Design notes: a three-helix minibinder for a Campylobacterales H-T-H protein

The target is an H-T-H containing protein from Campylobacterales.

Target sequence: MKQKRTKRDMAYYLDIDVSTLYNWRKYKPNLYRIVMLGFKFDEVIETQKRLSDELEGTEQEIRQEIEEYGCKKEV

Starting binder sequence: SEREREIRREIKKLAIKHKKESKKIAKLGKKQGSPRNLKIAKLSAKGADLAVDIANDVDNGESLEVLLAKVLAAIKLHKEVLSQ

This is the structural model for those sequences.
Amino acid sequence: MKQKRTKRDMAYYLDIDVSTLYNWRKYKPNLYRIVMLGFKFDEVIETQKRLSDELEGTEQEIRQEIEEYGCKKEV
Amino acid sequence: SEREREIRREIKKLAIKHKKESKKIAKLGKKQGSPRNLKIAKLSAKGADLAVDIANDVDNGESLEVLLAKVLAAIKLHKEVLSQ
Repeated sequence: MKQKRTKRDMAYYLDIDVSTLYNWRKYKPNLYRIVMLGFKFDEVIETQKRLSDELEGTEQEIRQEIEEYGCKKEV
Repeated sequence: SEREREIRREIKKLAIKHKKESKKIAKLGKKQGSPRNLKIAKLSAKGADLAVDIANDVDNGESLEVLLAKVLAAIKLHKEVLSQ
């Protein structure tokens, strides 16, 4: 199950009140966009990490199939 | 065998997901522009290319041994991205 970070989660991560984050959105839009881009980057990296874990599982399945039937495939 | 065909389908499905996510990382890393994020973007672009290559190998009926080697290369490259 994937969870998306809420604005409250972001504020907690930044050690600020959520109202400060909304203040940036209204009065400091360039700062807000940079901060949001950073959280988006982290989200995509976290997704890539989960996909990498799945790929490691697939590696093990490939190894098992080769080991079990590798002799049959030499021909 | 049926198990081998299932493994090949899973490899291709994961490769397509990795291509998509690696392209997102490459794009976002360029936007951020820091030396660290530019390195991540370059590595992720290579990861997307390798993912395409793996998907093509599945379509071309490449051996499980060839697929394993490329999957291992993809894992190594991904770990390098995560270590930045």

Every structure and every binding outcome on this page is computed; nothing here has been measured.

The first design makes four mutations in the starting binder: glutamate 10 to lysine and glycine 29 to alanine on helix 1, isoleucine 40 to methionine on helix 2, and histidine 78 to serine on helix 3. If we introduce all four, what we will see is predicted tighter binding, so this design becomes the new parent. In the starting binder, Glu10 hydrogen-bonds to the target's Thr58 but sits close to the target's Glu61, which has the same charge. Lys10 forms a salt bridge with Glu61 instead. Ala29 rests against the target's Phe41, which Gly29 hardly reaches. Met40 keeps the contact that Ile40 has with Phe41, and Ser78 keeps the hydrogen bond to the target's Gln48. Replacing a like charge with an opposite one is a plausible source of the gain, but the four mutations come together and can't be ranked.

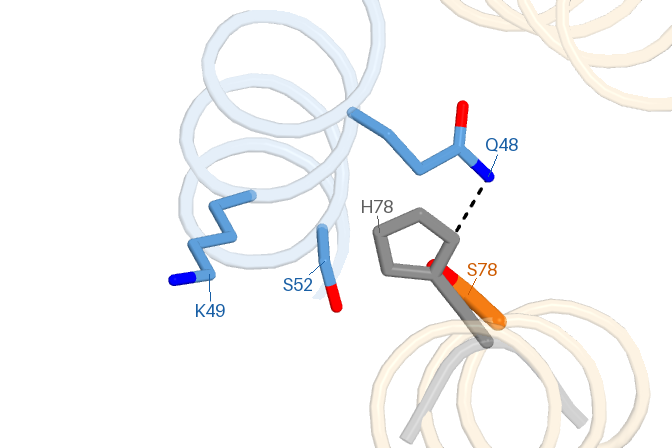
Histidine 78 to serine, with the old side chain in gray, the new one in orange and the target's Gln48, Lys49 and Ser52 in blue. The close-ups each come from a single predicted structure, whose polar contacts are dashed; only those that persist from model to model count as bonds in the text.

The next design mutates glutamate 4 to alanine and leucine 28 to isoleucine, both on helix 1. The pair seems to leave predicted affinity intact, and the parent stays. Glu4 sits near the target's Glu65, like charge against like, while Ala4 makes a small nonpolar contact with that residue. Leu28 lies against the target's Lys40, Phe41 and Val44; Ile28 keeps the first two and trades Val44 for Leu37. Leucine and isoleucine are equally greasy and the same size, which probably explains why the swap is tolerated.

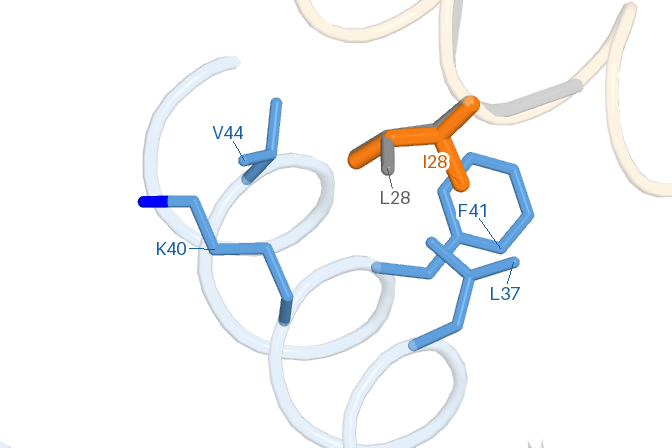
Leucine 28 to isoleucine, with the target's Leu37, Lys40, Phe41 and Val44.

Here lysine 10 becomes tyrosine and lysine 24 becomes glycine, again on helix 1. Predicted affinity of the binder for the target following these two mutations, with the parent as reference, decreases. The parent is kept. Lys10 has its salt bridge with the target's Glu61, whereas Tyr10 only grazes Thr58. Lys24 lies against the target's Val44, and Gly24 has no side chain to do so. Tyrosine can't replace the positive charge facing Glu61, which may be part of the loss, but the glycine arrives with it. A new salt bridge from the binder's Lys17 to the target's Glu54 doesn't make up the difference.

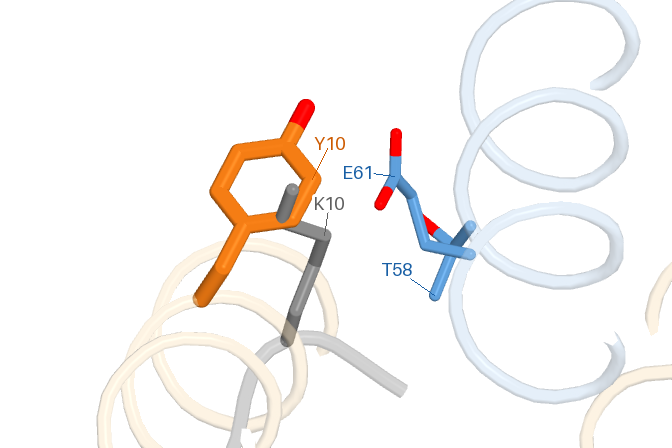
Lysine 10 to tyrosine, with the target's Thr58 and Glu61.

This design carries glutamate 21 to valine and isoleucine 25 to valine, one helical turn apart on helix 1. Variant Glu21Val plus Ile25Val on the binder; predicted affinity matched to the parent, which stays in place. Glu21 lies against the target's Thr47 and Leu51, and Val21 keeps both and adds Gln48. Ile25 touches the target's Val44, Ile45 and Gln48, while the shorter Val25 holds on to Val44 alone. One position gains contact and the other loses it, so the two effects may simply offset each other.

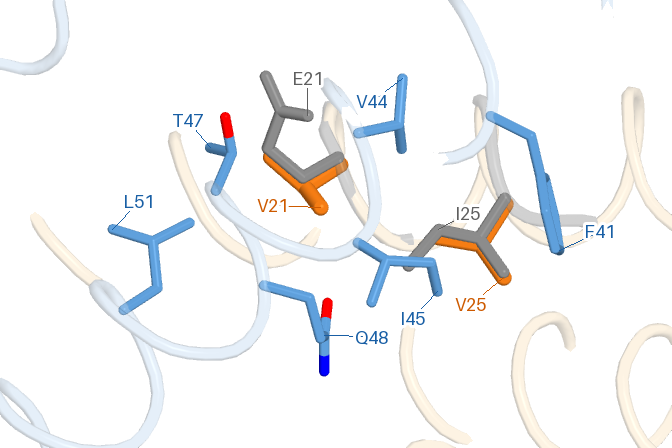
Glutamate 21 to valine and isoleucine 25 to valine, with the target's Phe41, Val44, Ile45, Thr47, Gln48 and Leu51.

Four mutations go in together next: leucine 28 to lysine on helix 1, then glutamate 65 to valine, isoleucine 75 to valine and leucine 82 to valine on helix 3. Introduce them and what you get is a predicted decline in binding; the parent remains. Lys28 still lies along the target's Lys40, Phe41 and Val44, as Leu28 does. Val65 keeps the contact with the target's Ile66 and adds Cys71, and Val75 keeps Leu55 and Glu56. Val82 holds Lys49 but loses Gln48. One possible reason is that lysine puts a charge where leucine offered a purely greasy surface, though the contacts alone don't settle which mutation costs most.

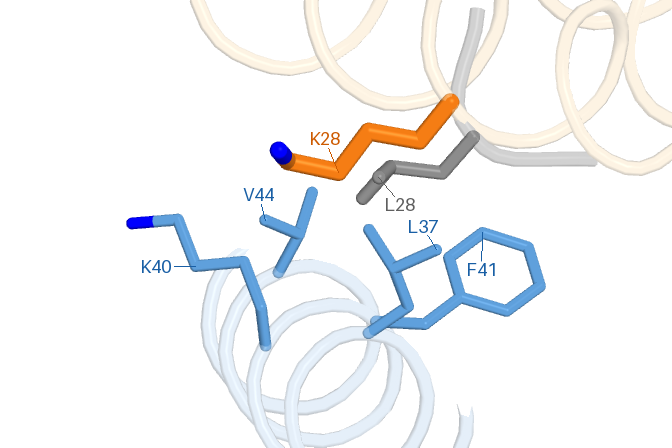
Leucine 28 to lysine, with the target's Leu37, Lys40, Phe41 and Val44.

Arginine 3 to serine and lysine 24 to glutamate are the two mutations in this design, both on helix 1. For the binder carrying them, the predicted association with the target is on par with the parent, and the parent stays. Arg3 makes a salt bridge with the target's Glu65; Ser3 replaces it with a hydrogen bond to the same residue. Glu24 lies against the target's Val44 just as Lys24 does. Keeping a polar link to Glu65 may be enough at position 3.

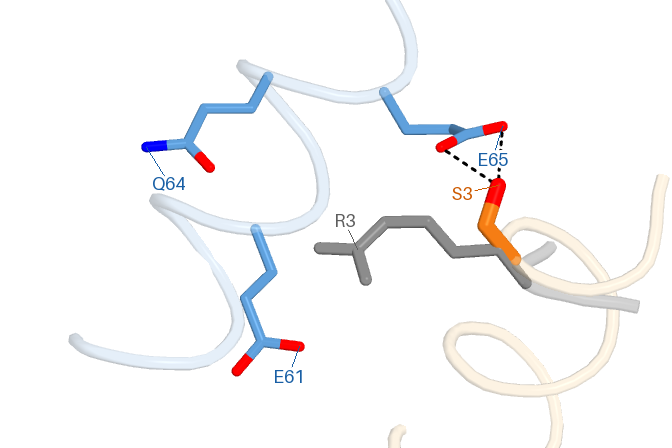
Arginine 3 to serine, with the target's Glu61, Gln64 and Glu65.

On helix 3, isoleucine 75 becomes leucine and leucine 82 becomes tyrosine. If we introduce both, what we will see is looser binding by prediction, and the parent is unchanged. On paper the new contacts look generous. Leu75 keeps the target's Leu55 and Glu56 and adds Ser52 and Glu59. Tyr82 hydrogen-bonds to Ser52 and to the backbone of Gln48 and Lys49, though it gives up Leu82's packing against the side of Gln48. Some contacts made by the binder's Arg3, Leu64 and Leu68 disappear. The contacts at the two mutated positions don't explain the decline.

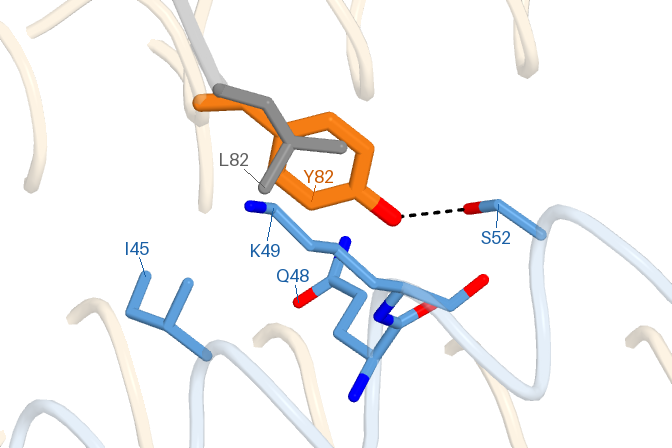
Leucine 82 to tyrosine, with the target's Ile45, Gln48, Lys49 and Ser52.

The next set is lysine 10 to glutamate on helix 1, with valine 71 to serine, alanine 73 to lysine and serine 78 to lysine on helix 3. Together they seem to diminish predicted affinity, so the parent holds. Glu10 loses the salt bridge and again faces the target's Glu61 with a like charge. Val71 lies against the target's Glu59, but Ser71 makes only a slight contact with Ile62. Position 73 has no lasting contact in either form. Lys78 keeps the hydrogen bond to Gln48 and also leans on Ser52. The returning charge clash is a reasonable suspect, as is the smaller, polar Ser71, and the set doesn't separate them.

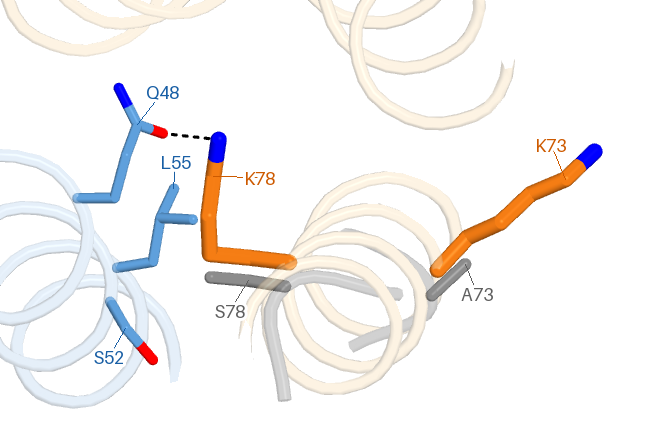
Serine 78 to lysine and alanine 73 to lysine, with the target's Gln48, Ser52 and Leu55.

This design combines glutamine 32 to leucine, near the end of helix 1, with methionine 40 to isoleucine on helix 2. Predicted affinity of the binder for the target following the two mutations, with the parent as reference, increases, and the design becomes the new parent. Gln32 scarcely meets the target's Phe41, while Leu32 packs squarely against it. Ile40, the residue found in the starting binder, touches Phe41 just as Met40 does. Ser78 loses its hydrogen bond to Gln48 along the way. A greasy leucine probably suits an aromatic ring better than a polar glutamine, although the change at position 40 may contribute too.

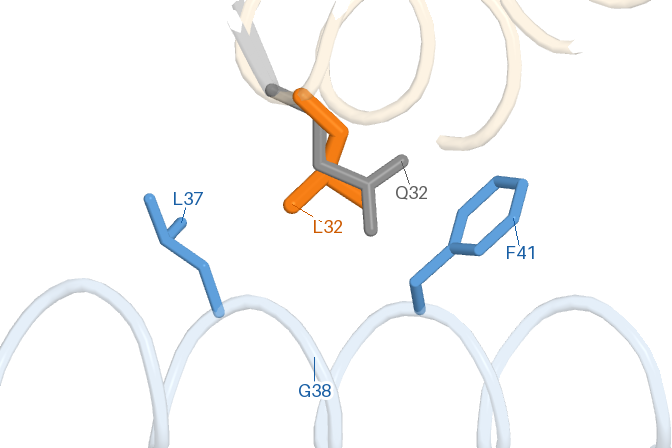
Glutamine 32 to leucine, with the target's Leu37, Gly38 and Phe41.

Working from that parent, serine 22 on helix 1 becomes glycine and lysine 79 on helix 3 becomes alanine. Variant Ser22Gly plus Lys79Ala on the binder; predicted affinity matched to the parent, which is retained. Neither Ser22 nor Gly22 does more than brush the target's Gln48. Lys79 makes a salt bridge with the target's Glu56, and Ala79 makes no lasting contact at all. That bridge therefore seems to add little, unless the hydrogen bond that Ser78 regains with Gln48 covers for it.

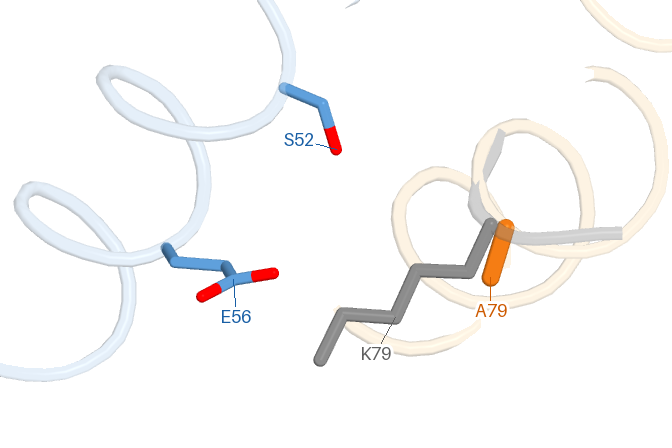
Lysine 79 to alanine, with the target's Ser52 and Glu56.

Two helix 1 mutations follow: lysine 10 to glutamate and leucine 28 to lysine. Introduce them and what you get is a predicted decline in binding, with the parent kept. Glu10 drops the salt bridge and barely meets the target's Glu61. Lys28 finds a new salt bridge with the target's Glu43 and still touches Val44, but gives up Lys40 and Phe41. Nearby, the binder's Lys24, Ile25 and Ala29 each lose a contact as well. A charged side chain is likely a poor stand-in for leucine beside Phe41, even with a new charge partner, but the change at position 10 shares the result.

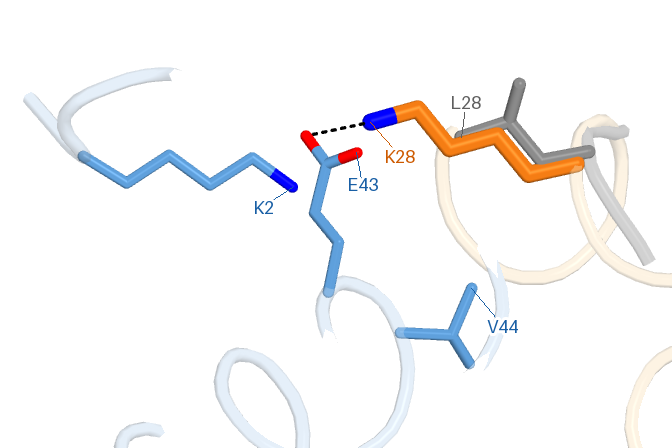
Leucine 28 to lysine, with the old binder laid onto the new pose and the target's Lys2, Glu43 and Val44.

The mutations here are isoleucine 25 to glutamine on helix 1 and leucine 82 to isoleucine on helix 3. For the binder carrying both, the association with the target is predicted to be disfavored relative to the parent, which stays. Ile25 covers the target's Val44, Ile45 and Gln48; Gln25 keeps only Val44. Ile82 touches the same Gln48 and Lys49 as Leu82. The binder's Lys24 and Leu28 also come away from Val44. Polar glutamine is probably a weaker match than isoleucine for this greasy patch, though the mutation at position 82 can't be cleared.

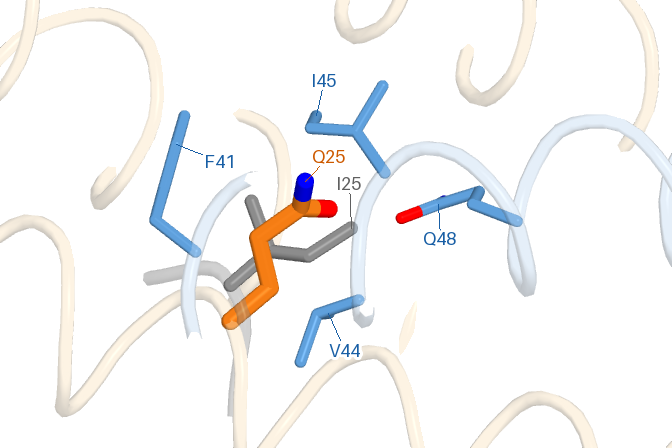
Isoleucine 25 to glutamine, with the target's Phe41, Val44, Ile45 and Gln48.

Lysine 10 to glutamate appears again, this time with histidine 18 to threonine, also on helix 1. If we introduce the pair, what we will see is steady binding, as predicted, and no change of parent. Glu10 loses the salt bridge with the target's Glu61 and comes near another like charge, Glu54. His18 lies against the target's Leu51 and Leu55, which the smaller Thr18 only grazes. Both positions look poorer, yet the prediction doesn't move. The contacts offer no clear reason, beyond small gains at the binder's Lys31 and Ser78. It also suggests that the charge at position 10 is not decisive by itself.

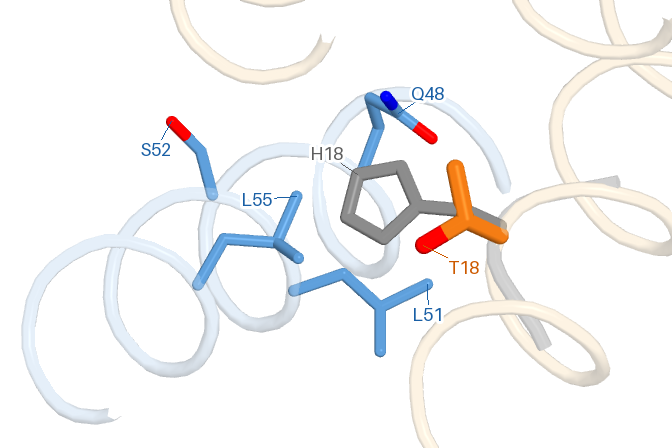
Histidine 18 to threonine, with the target's Gln48, Leu51, Ser52 and Leu55.

The next design mutates histidine 18 to asparagine and glutamate 21 to isoleucine, neighbors on helix 1. Together they seem to enhance predicted affinity, and the design is carried forward as the parent. Asn18 keeps His18's contact with the target's Leu51 but leaves Leu55. Glu21 sits against the target's Thr47 and Leu51, and Ile21 against Thr47 and Gln48. Around them, the binder's Leu14 gains Leu51, while Lys31 and Leu32 gain Leu37. Swapping a charged side chain for a greasy one may help the helix settle here, but valine at position 21 brought no gain earlier, so greasiness alone isn't the full answer.

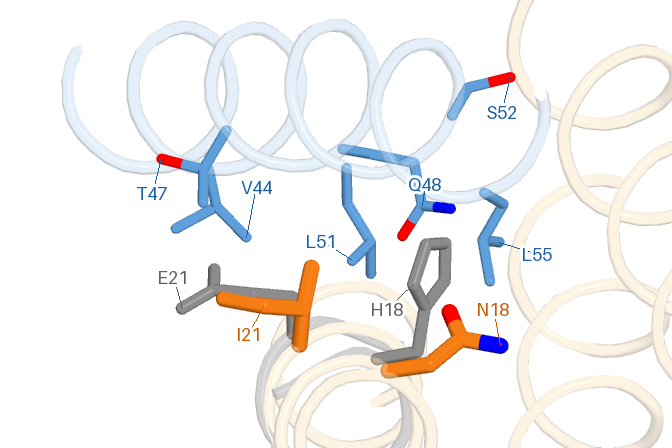
Glutamate 21 to isoleucine and histidine 18 to asparagine, with the target's Val44, Thr47, Gln48, Leu51, Ser52 and Leu55.

Isoleucine 21 to leucine and alanine 29 to aspartate, both on helix 1, are tried on the new parent. Predicted affinity of the binder for the target following these mutations, with the parent as reference, decreases, and the parent stays. Leu21 actually touches more of the target than Ile21, adding Val44 and Leu51 to Thr47 and Gln48. Ala29 packs against the target's Phe41, which Asp29 barely meets. A negative charge is a poor fit beside that aromatic ring, so Asp29 is the likelier cause, though the pair isn't tested apart.

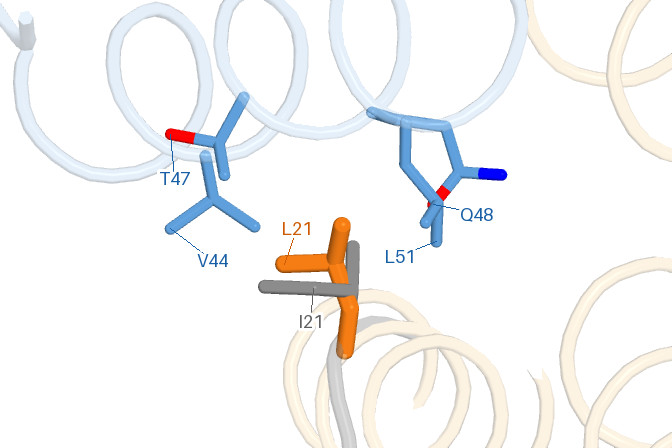
Isoleucine 21 to leucine, with the target's Val44, Thr47, Gln48 and Leu51.

Four mutations come next: arginine 3 to lysine and leucine 14 to alanine on helix 1, lysine 79 to phenylalanine and leucine 82 to lysine on helix 3. Variant with all four on the binder; predicted affinity decreased relative to the parent, which is kept. Lys3 holds its salt bridge with the target's Glu68 but not the one with Glu65. Leu14 covers the target's Leu51, Glu54, Leu55 and Thr58, and Ala14 hardly touches Leu55. Phe79 loses the salt bridge with Glu56, and Lys82 barely reaches Lys49, a residue of like charge. The largest visible loss is at position 14, where alanine is probably too short to fill leucine's place.

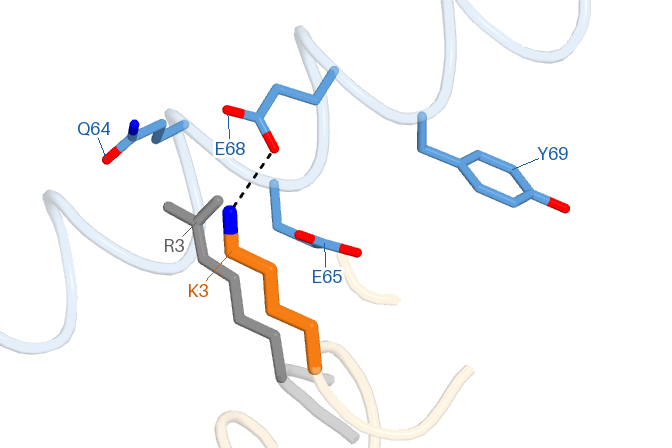
Arginine 3 to lysine, with the target's Gln64, Glu65, Glu68 and Tyr69.

This design has isoleucine 7 to arginine, lysine 17 to proline and isoleucine 21 to glutamine on helix 1, plus leucine 68 to tyrosine on helix 3. Introduce them and what you get is a large predicted decline in binding, and the parent is unchanged. In the parent, Ile7 lies on the target's Glu61 and Glu65, Lys17 packs on Leu51 and bridges to Glu54, Ile21 meets Thr47 and Gln48, and Leu68 covers Glu59, Ile62, Arg63 and Ile66. The model can't place any of the four new side chains reliably against the target. Proline inside a helix tends to break it, which may undo much of helix 1, but the others could add to the damage.

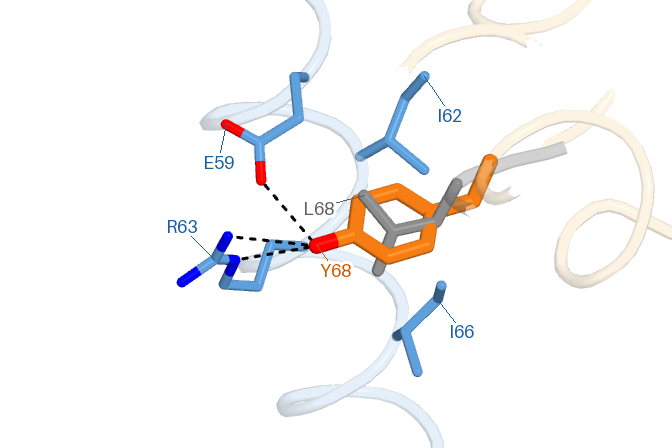
Leucine 68 to tyrosine, with the target's Glu59, Ile62, Arg63 and Ile66.

Glutamate 4 to lysine on helix 1 and lysine 79 to arginine on helix 3 make up the next design. For the binder carrying both, the association with the target is predicted to be on par with the parent, which stays. Glu4 packs against the target's Glu65 despite the like charge; Lys4 removes that clash but barely touches the residue. Arg79 keeps the salt bridge with Glu56, as expected for one positive side chain replacing another.

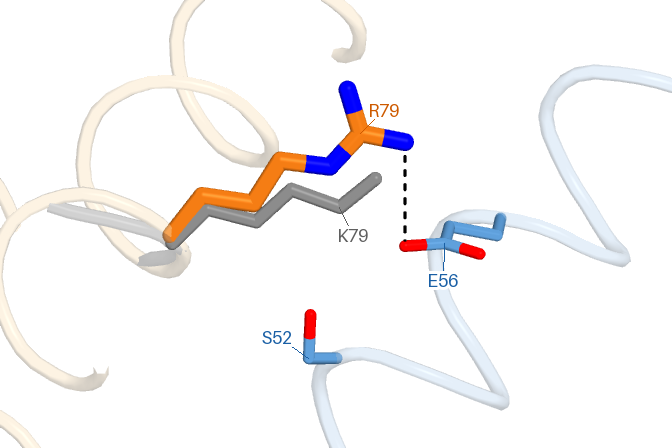
Lysine 79 to arginine, with the target's Ser52 and Glu56.

The last design mutates leucine 28 to tyrosine on helix 1 and glutamate 65 to arginine on helix 3. If we introduce both, what we will see is steady binding by prediction, so the parent stands. Tyr28 keeps Leu28's contacts with the target's Lys40, Phe41 and Val44 and adds Leu37. Arg65 still lies against the target's Ile66, as Glu65 does. Tyrosine is large and aromatic, so it can plausibly cover this greasy patch about as well as leucine.

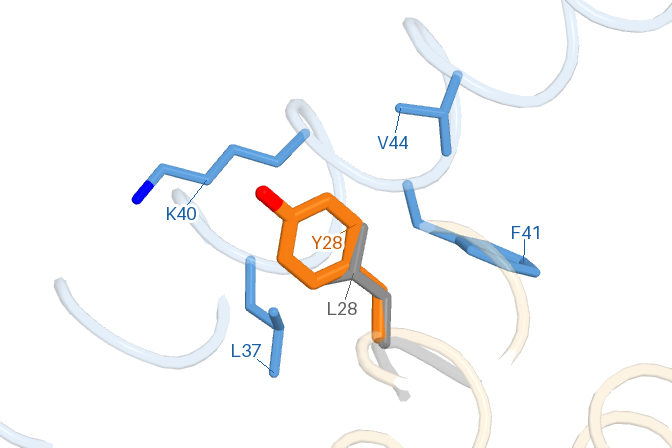
Leucine 28 to tyrosine, with the target's Leu37, Lys40, Phe41 and Val44.

The overall best is therefore the design that brings in Asn18 and Ile21, on top of Lys10, Ala29, Leu32 and Ser78, with position 40 back at isoleucine. It is predicted to bind far better than the starting binder.

Final binder sequence: SEREREIRRKIKKLAIKNKKISKKIAKLAKKLGSPRNLKIAKLSAKGADLAVDIANDVDNGESLEVLLAKVLAAIKLSKEVLSQ

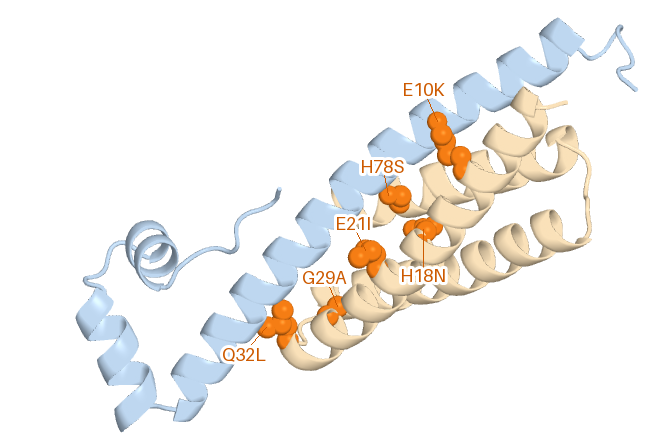
The whole final complex, with the target in pale blue, the binder in pale orange and the side chains that differ from the start as orange spheres.

What this target wants, as far as the predictions go, is a long greasy stripe on helix 1 with charges at its edges. Binder positions 25, 28, 29 and 32 face the target's Leu37, Phe41 and Val44. They favor nonpolar side chains: isoleucine or valine at 25, leucine, isoleucine or tyrosine at 28, alanine at 29 and leucine at 32. Glutamine at 25, lysine at 28 and aspartate at 29 appear only in designs predicted to be worse, always with companions. Isoleucine at 21 belongs to the best design, but valine there is neutral, and leucine's result is clouded by Asp29.

Farther up helix 1, leucine 14 is worth keeping long and greasy. Arginine at 3 and lysine at 10 suit the target's acidic Glu61, Glu65 and Glu68, but serine at 3 and glutamate at 10 each pass once without predicted loss, so these charges are helpful rather than essential. Positions 4 and 79 tolerate several side chains. On helix 3, the predictions favor leaving Leu68, Val71, Ile75 and Leu82 alone. Every replacement tried at those four sits in a worse design, though none was tested by itself. Above all, avoid proline within helix 1, and don't count contacts as proof: several designs gain them and are still predicted to bind less well.